Ranking nanobody variants against a bacterial GntR-type protein

The starting design is a nanobody modelled against a mostly helical surface of a bacterial HTH gntR-type domain-containing protein. All structures and changes in binding described here are computed predictions, not measurements.

Target sequence: MLNKTLVPQSVAREIQTMIQTGQLKAGEKIPSQREFSQKFGISRASLREALLTLETLGLLKTEAGRGTFVAGSGDRNQANHMAPWRYSDSYSAFDVFQTRILLEGEIARLSAGRLTQLQLENMEAATRVMEQSWDNQDLLANVEADLQFHKTIVSACSNAMLKALYQTVRDQLTETQRQPIPITDPERMTHSIAEHRRIIAALRANDAQAARSEMEAHIRNTARCAGLSP

Starting design: EVQLVESGGGLVQPGRSLTLSCAASGFSVSSYNVGWYRQAPGKQRELVAAIFYETTAYADSVKGRFTISRDNAKNSIYLQMNSLRPEDTALYYCAALNVATGEVYWGQGTQVTVSS

Backbone model:
């Protein structure tokens, strides 16, 4: 489809916009996947990926046998600490967070002193986007900025084998980042932004041990908001 | 070869507008994180505006006055600067970052001077 080829992220953004503007109201059943697939000119597989992303973010809720609905604020606050997620059949969220602490902590240590000025400025910009997108309730932008922040650190890692290992499991690890887990702590996003800034400060100061400690603490704090203690 | 070439800088009066352009070659601007940075005399370089895939970020000091945009057909990045102030005086750089590889490219900069 020459003029209708949409990637799942673009579909997810349009649906998020419909929720933000009130075209889809809290508690409302969303149109059928067939109707949405025809409207956006994409495969059902691509639409399913977009809907899964929005459900993971807590913007949609699927009720078995009843369909998919726009989540209310109460649903997000009272939902289980981890919504169903793409890899729940393979790994628990606890296992994923433990792995993140191990790998991303050591990656941050090995990246200290190796980030260029532009990479550090890009991480600061990503942190600013996280803050602004949270204020604007743009959860997709918030998650993408968080992913860019962490990806920048990984790109500077001096151990090529560790980078390759991380890339092998990147999709599984980043799925926990697609759940902005401030639903149990209304101040969590403010604390997370401060944690990101402390990681930047440690990397800029070439303080490898602080970079590890701040990254590990950040991931542990995120897991605690999901009710886990990895 | 990757190149970034800025243009459009100059001397302007406070309250006026200016458009900076950055022509890129050797890569597609749609495939990189791209942005504008500035360095005032005696200060460290700071972010002005950036495009992250489909999202934009602005420094607080320019939000609402400056607009970054991208023209994929011309492979160019623009910074529309409105309501200019003396504190906007700086050397303005276009930059591109490949987030996955860590490769970074900088332009040579274009001077913007805002004086009453």
């Amino acid at each position: 489809m020459l003029n209708k080829t949409l990637v799942p992220q673009s579909v997810a953004r349009e649906i998020q916009t419909m929720i933000q503007t009130g075209q889809l109201k809290a508690g409302e059943k969303i149109p059928s996947q067939r109707e949405f697939s025809q409207k956006f000119g994409i495969s059902r597989a691509s639409l399913r990926e977009a809907l899964l992303t929005l459900e993971t973010l807590g913007l949609l809720k699927t009720e078995a046998g009843r369909g998919t609905f726009v989540a209310g604020s109460g649903d997000r606050n009272q939902a289980n600490h981890m919504a169903p997620w793409r890899y729940s059949d393979s790994y628990s969220a606890f296992d994923v967070f433990q792995t993140r602490i191990l790998l991303e902590g050591e990656i941050a240590r090995l990246s200290a002193g190796r980030l260029t000025q532009l990479q550090l400025e890009n991480m600061e910009a990503a942190t600013r986007v996280m803050e602004q997108s949270w204020d604007n309730q743009d959860l997709l932008a918030n998650v993408e900025a968080d992913l860019q922040f962490h990806k920048t650190i990984v790109s500077a890692c001096s151990n090529a084998m560790l980078k390759a290992l991380y890339q092998t499991v990147r999709d599984q690890l980043t799925e926990t980042q697609r759940q902005p887990i401030p639903i149990t702590d209304p101040e969590r996003m403010t604390h997370s932004i401060a944690e990101h800034r402390r990681i930047i400060a440690a990397l800029r100061a070439n303080d490898a041990q602080a970079a590890r400690s701040e990254m590990e603490a950040h991931i542990r704090n995120t897991a605690r908001c999901a009710g886990l203690s990895p | 070869e990757v190149q970034l070439v800025e243009s459009g800088g100059g001397l302007v009066q406070p309250g006026r507008s200016l458009t900076l352009s950055c022509a890129a070659s050797g890569f597609s601007v749609s495939s990189y994180n791209v942005g504008w940075y500035r360095q005032a005399p005696g200060k460290q370089r700071e972010l002005v505006a950036a495009i992250f895939y489909e999202t934009t970020a602005y420094a607080d000091s320019v939000k609402g006055r400056f607009t970054i945009s991208r023209d994929n057909a011309k492979n160019s990045i623009y910074l529309q600067m409105n309501s200019l102030r003396p504190e906007d005086t700086a050397l303005y750089y276009c930059a591109a970052l490949n987030v996955a590889t860590g490769e970074v490219y900088w332009g040579q900069g274009t001077q913007v001077t805002v004086s009453s």

Numbering runs sequentially along each chain, without an antibody scheme. The binder's Y37, A95, L97, V104 and W106 gather around target L118. In CDR2, F52 lies against target N122, A125, A126 and Q148, while N33 in CDR1 hydrogen-bonds to Q148. Framework residue D60 forms a salt bridge with target R128. Each design is built from and compared with the current lead, initially this starting design.

Problem: What does V104L in the binder's CDR3 do?

Solution: V104L is expected to hurt and is not kept. Valine rests against target L118, but the leucine design cannot be placed reliably, so its contacts offer no explanation. Even an exchange between similar hydrophobic residues can carry a cost.

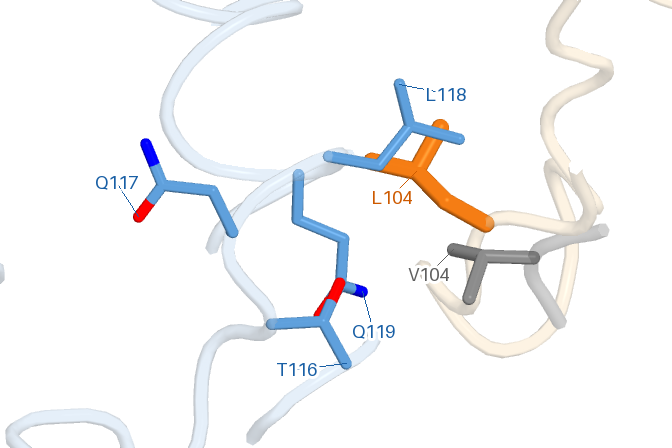
V104L overlaid on the earlier pose near target T116, L118 and Q119, with the old side chain gray, the new one orange and target residues blue. Each close-up shows one of several predicted models, with close polar atoms joined by dashes; a bond that most other predictions lack is treated as absent in the text.

Problem: How does N33Y in CDR1 fare?

Solution: With N33Y the modelled interface deteriorates, and the lead stands. The hydrogen bond to target Q148 gives way to packing on A125, and the binder shifts. Its Y53 reaches target A141, but Y37 leaves target E121 and A95 leaves target L118. The ring may be too bulky for the original arrangement.

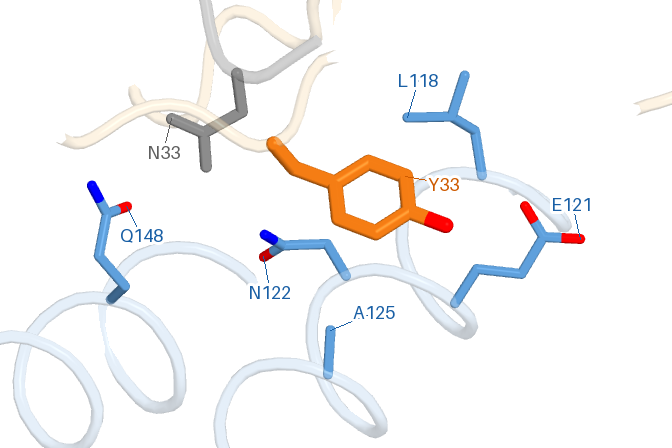
N33Y with target L118, E121, N122, A125 and Q148.

Problem: What follows from V99L in CDR3?

Solution: V99L makes little difference by the score, so valine stays. Valine touches target K151 and T152, whereas leucine keeps only T152, and binder E54 gains contact with target S10. These changes may offset each other.

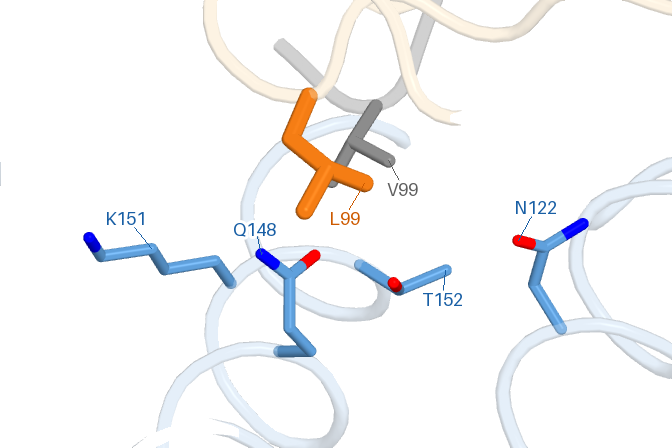
V99L beside target K151 and T152.

Problem: What is the effect of V104R in CDR3?

Solution: V104R is far inferior by the score and is dropped. Valine's packing on target L118 has no trustworthy counterpart to inspect, because the new pose is uncertain. A long, positively charged side chain may suit this spot poorly.

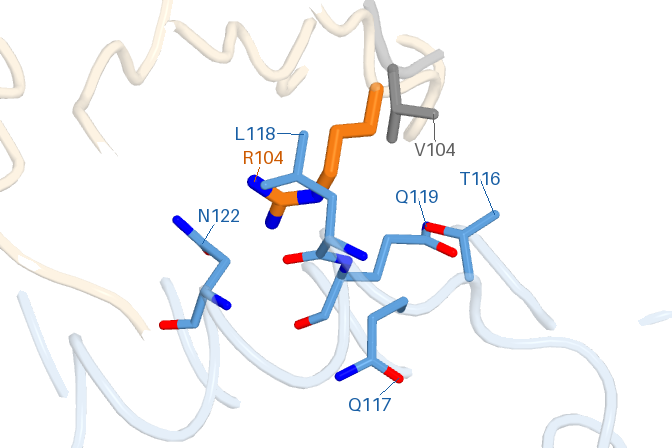
V104R overlaid on the earlier pose near target T116, L118 and Q119.

Problem: How does F52S in CDR2 compare?

Solution: F52S is expected to hurt greatly, leaving the lead unchanged. Phenylalanine covers target N122, A125, A126 and Q148, while the serine design has no dependable placement. Serine is probably too small and polar to cover the nonpolar patch formed by the alanines.

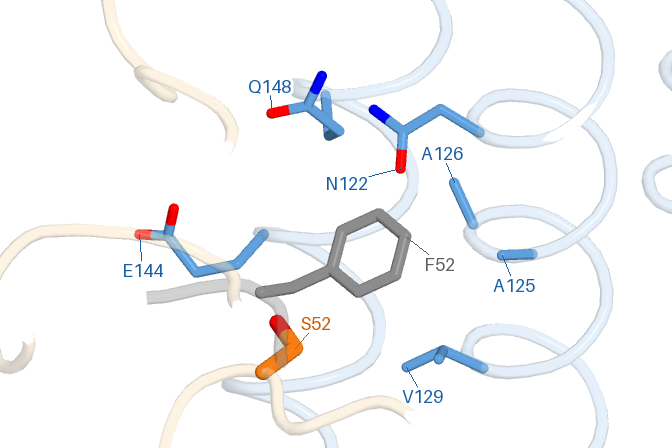
F52S with target N122, A125, A126 and Q148.

Problem: What happens with A100D in CDR3?

Solution: The modelled interface improves, and the A100D design becomes the current lead. Alanine only grazes target K151 and S155, whereas aspartate forms a salt bridge with K151. The gain plausibly comes from placing a negative charge beside the lysine, at a position with little packing to lose.

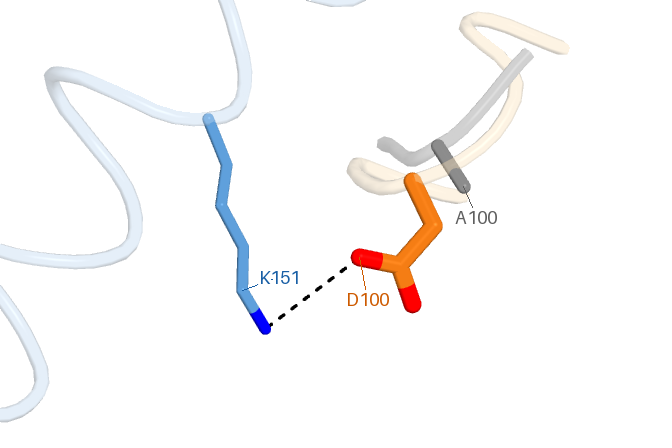
A100D beside target K151.

Problem: Where does G102N in CDR3 rank?

Solution: G102N is far inferior to the current lead by the score, so glycine remains. Glycine scarcely meets target Q119 and S155. Asparagine hydrogen-bonds to Q148 and S155, and the pose moves. Binder Y37, F52 and T55 gain contacts with target N122, A145 and D138, respectively. However, binder N33 loses the hydrogen bonds it makes in the lead to target N122 and Q148, and F52 leaves N122. The new contacts apparently cannot repay this disruption.

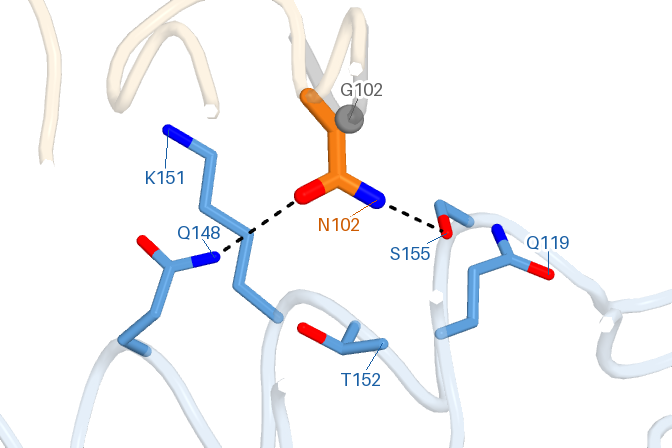
G102N near target Q119, Q148 and S155, with the old binder overlaid on the new pose.

Problem: What does V104E in CDR3 do?

Solution: V104E is expected to help and joins A100D in the current lead. Glutamate retains valine's contact with target L118 and adds packing and a hydrogen bond to T116, in a target loop. Elsewhere, binder E54 loses a salt bridge with target R13. Since leucine and arginine both rank below valine, the benefit probably reflects the carboxylate's ability to accept a hydrogen bond more than added length.

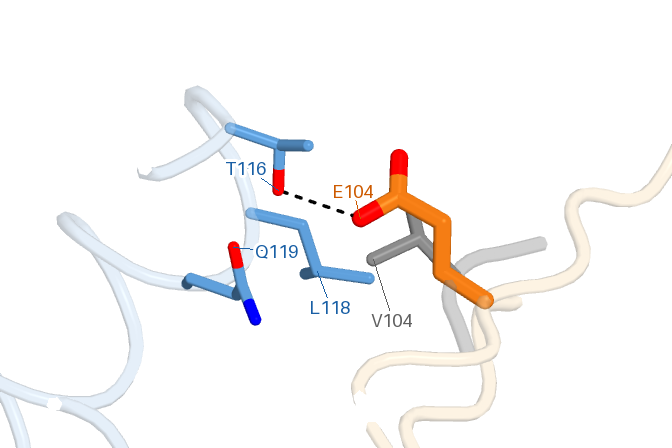
V104E with target T116, L118 and Q119.

Problem: How does the interface respond to N33L in CDR1?

Solution: It deteriorates in the model, and N33L is set aside. Asparagine hydrogen-bonds to target N122 and Q148, which leucine merely brushes, although binder E54 gains contact with target R13. Leucine is similar in size to asparagine, so the missing polar amide is the likely cause.

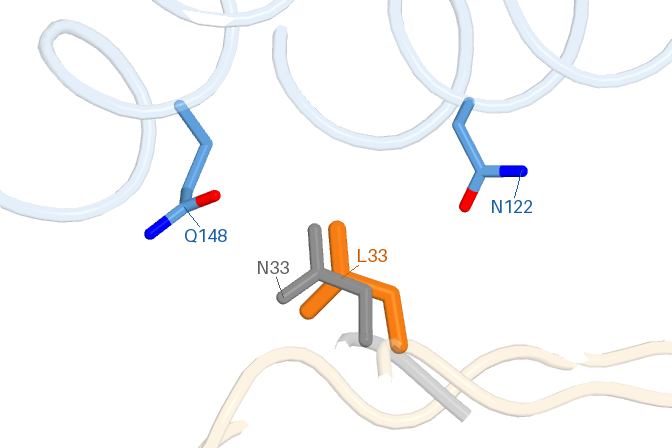
N33L beside target N122 and Q148.

Problem: What follows from F52L in CDR2?

Solution: The F52L design is superior by the score and becomes the current lead. Phenylalanine in the preceding lead contacts target N122, A125 and Q148, while leucine settles on A125 and A126. Binder E54 regains its salt bridge with target R13, and Y58 gains a backbone hydrogen bond to target R128. Taken with the serine result, this suggests that the site rewards a hydrophobic side chain but needs no ring.

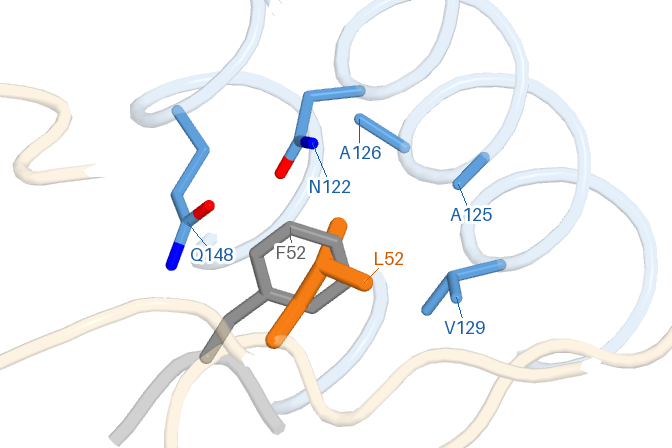
F52L with target N122, A125, A126 and Q148.

Problem: How does T56L in CDR2 fare?

Solution: T56L leaves the modelled interface about as good as before and is not adopted. Both side chains only skim target V129 and Q132, so this position seems too peripheral for the exchange to matter.

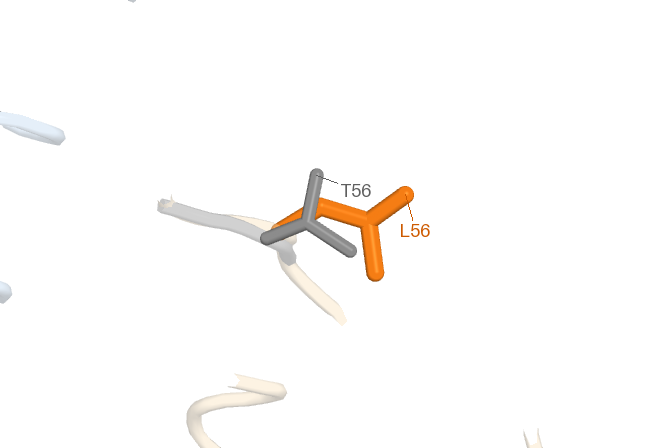
T56L, with no target residue close enough to be drawn.

Problem: What is the effect of N33E in CDR1?

Solution: N33E is expected to hurt, so asparagine stays. Glutamate keeps the hydrogen bond to target N122 but loses the one to Q148. Binder L47 gains contact with target A125, while Y58 loses its backbone bond to target R128. An amide both donates and accepts hydrogen bonds, and a longer side chain that only accepts may be unable to serve both partners.

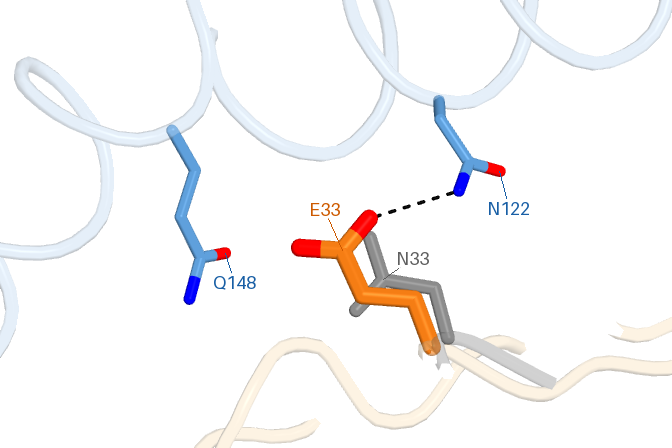
N33E beside target N122 and Q148.

Problem: How does Y53F in CDR2 compare?

Solution: By the score, Y53F is roughly level with the current lead, which stands. Tyrosine has only a glancing contact with target Q148, whereas phenylalanine lies against target Q9 and E144. The added packing brings no clear predicted benefit, and the contacts do not show why.

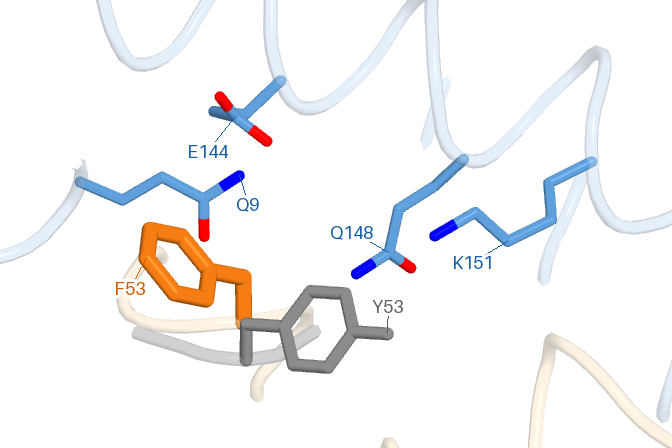
Y53F with target Q9, E144 and Q148.

Problem: What happens with L97Y in CDR3?

Solution: The modelled interface deteriorates, and L97Y is discarded. Tyrosine keeps leucine's contacts with target L118, Q119 and N122, reaches T152, and hydrogen-bonds to Q119 and S155. Binder L47 also gains contact with target A125. Yet Y58 loses its backbone bond to target R128, and D100 loses a salt bridge that the lead makes with target R170. Accommodating the ring may cost more elsewhere than it earns locally.

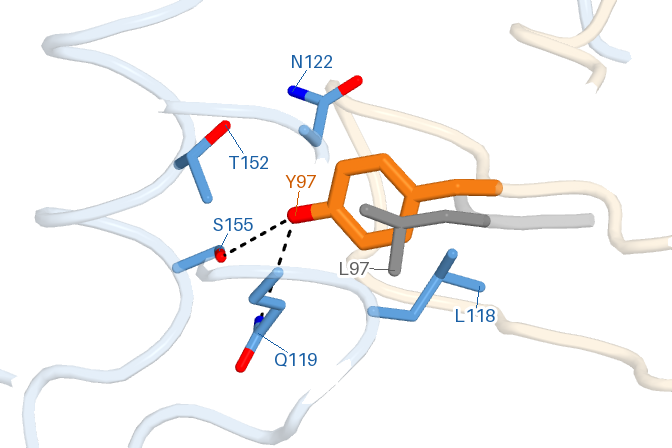
L97Y among target L118, Q119, N122, T152 and S155.

Problem: Where does D100E in CDR3 rank?

Solution: D100E is expected to be about neutral, and aspartate is retained. Both acids form salt bridges with target K151 and R170, and glutamate also packs against K151. Charge appears to matter more here than exact length.

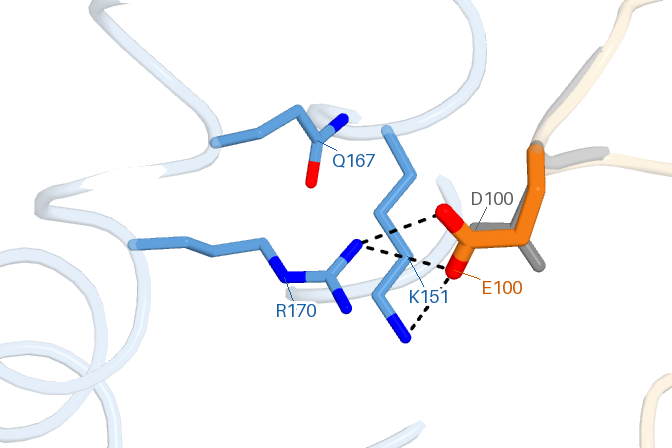
D100E with target K151, Q167 and R170.

Problem: What does N33K in CDR1 do?

Solution: N33K makes the modelled interface deteriorate sharply and is not kept. Lysine lies against target Q148 without asparagine's hydrogen bonds to N122 and Q148. Binder L47 and L52 gain packing on target A125 and V129, but the links from binder E54, Y58 and D100 to target R13, R128 and R170, respectively, disappear. A long cation seems to fit this polar site badly and to unsettle distant contacts.

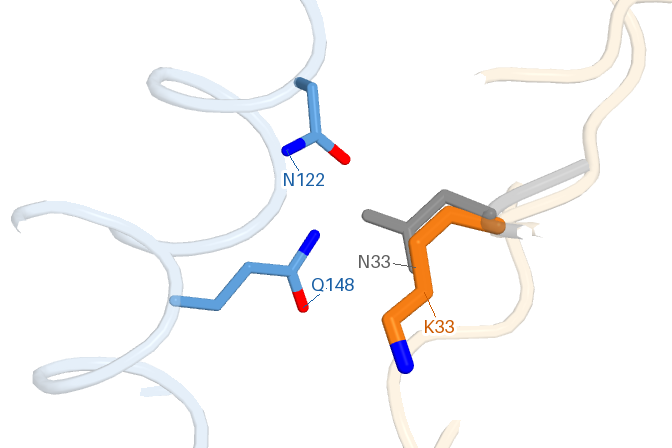
N33K beside target N122 and Q148.

Problem: How does L52Y in CDR2 fare?

Solution: L52Y is inferior by the score, so leucine stays. Packing moves from target A125 and A126 to N122 and A125, and binder Y58 loses its backbone bond to target R128. Like phenylalanine, tyrosine may fit this patch less neatly than leucine does.

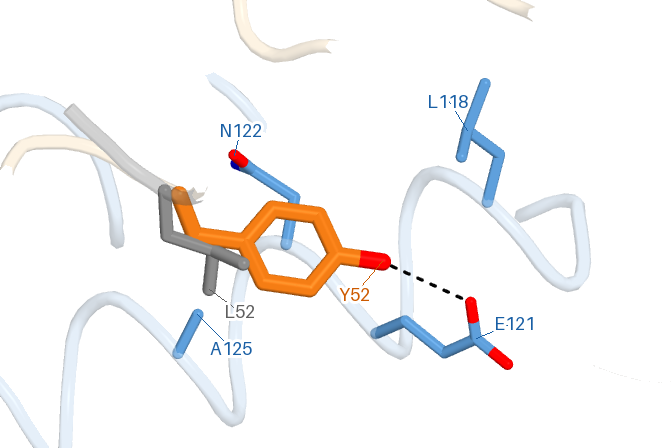
L52Y near target N122 and A125, with the old binder overlaid on the new pose.

The best design of the series carries F52L, A100D and V104E. It is far superior to the start by the score, and its interface is predicted with confidence.

Final design: EVQLVESGGGLVQPGRSLTLSCAASGFSVSSYNVGWYRQAPGKQRELVAAILYETTAYADSVKGRFTISRDNAKNSIYLQMNSLRPEDTALYYCAALNVDTGEEYWGQGTQVTVSS

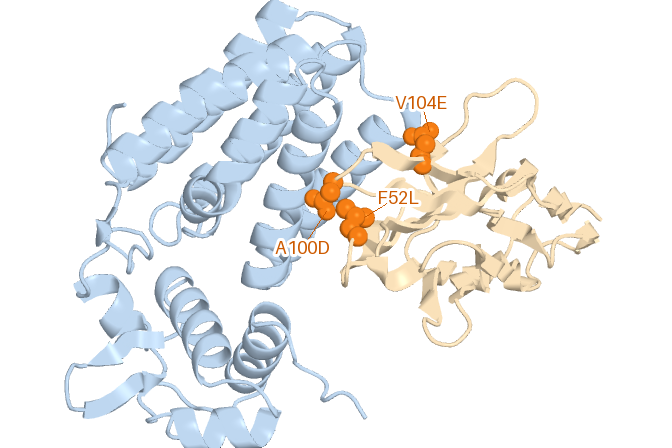
The whole final complex, with the target pale blue, the binder pale orange and the side chains changed by F52L, A100D and V104E as orange spheres.

Against this target, the predictions favor hydrophobic packing bordered by well-placed polar groups. Binder Y37, A95, L97 and W106 surround target L118, though only position 97 is varied, and there leucine outranks tyrosine. At binder position 52, a medium-sized hydrophobic residue suits target A125 and A126, with leucine ahead of the aromatics and serine. Position 33 favors asparagine, which bonds to both target N122 and Q148, over every replacement tried.

Acidic side chains are favored in CDR3: aspartate or glutamate at 100, facing target K151 and R170, and glutamate at 104, reaching target T116 while still touching L118. In CDR2, the best design also links E54 to target R13 and Y58 to target R128.

The predictions argue against serine at 52, leucine or arginine at 104, lysine in particular at 33, and asparagine in place of G102. The substitutions tried at 53, 56 and 99 change little. Extra contacts do not guarantee a better modelled interface, so each should be weighed against what it displaces.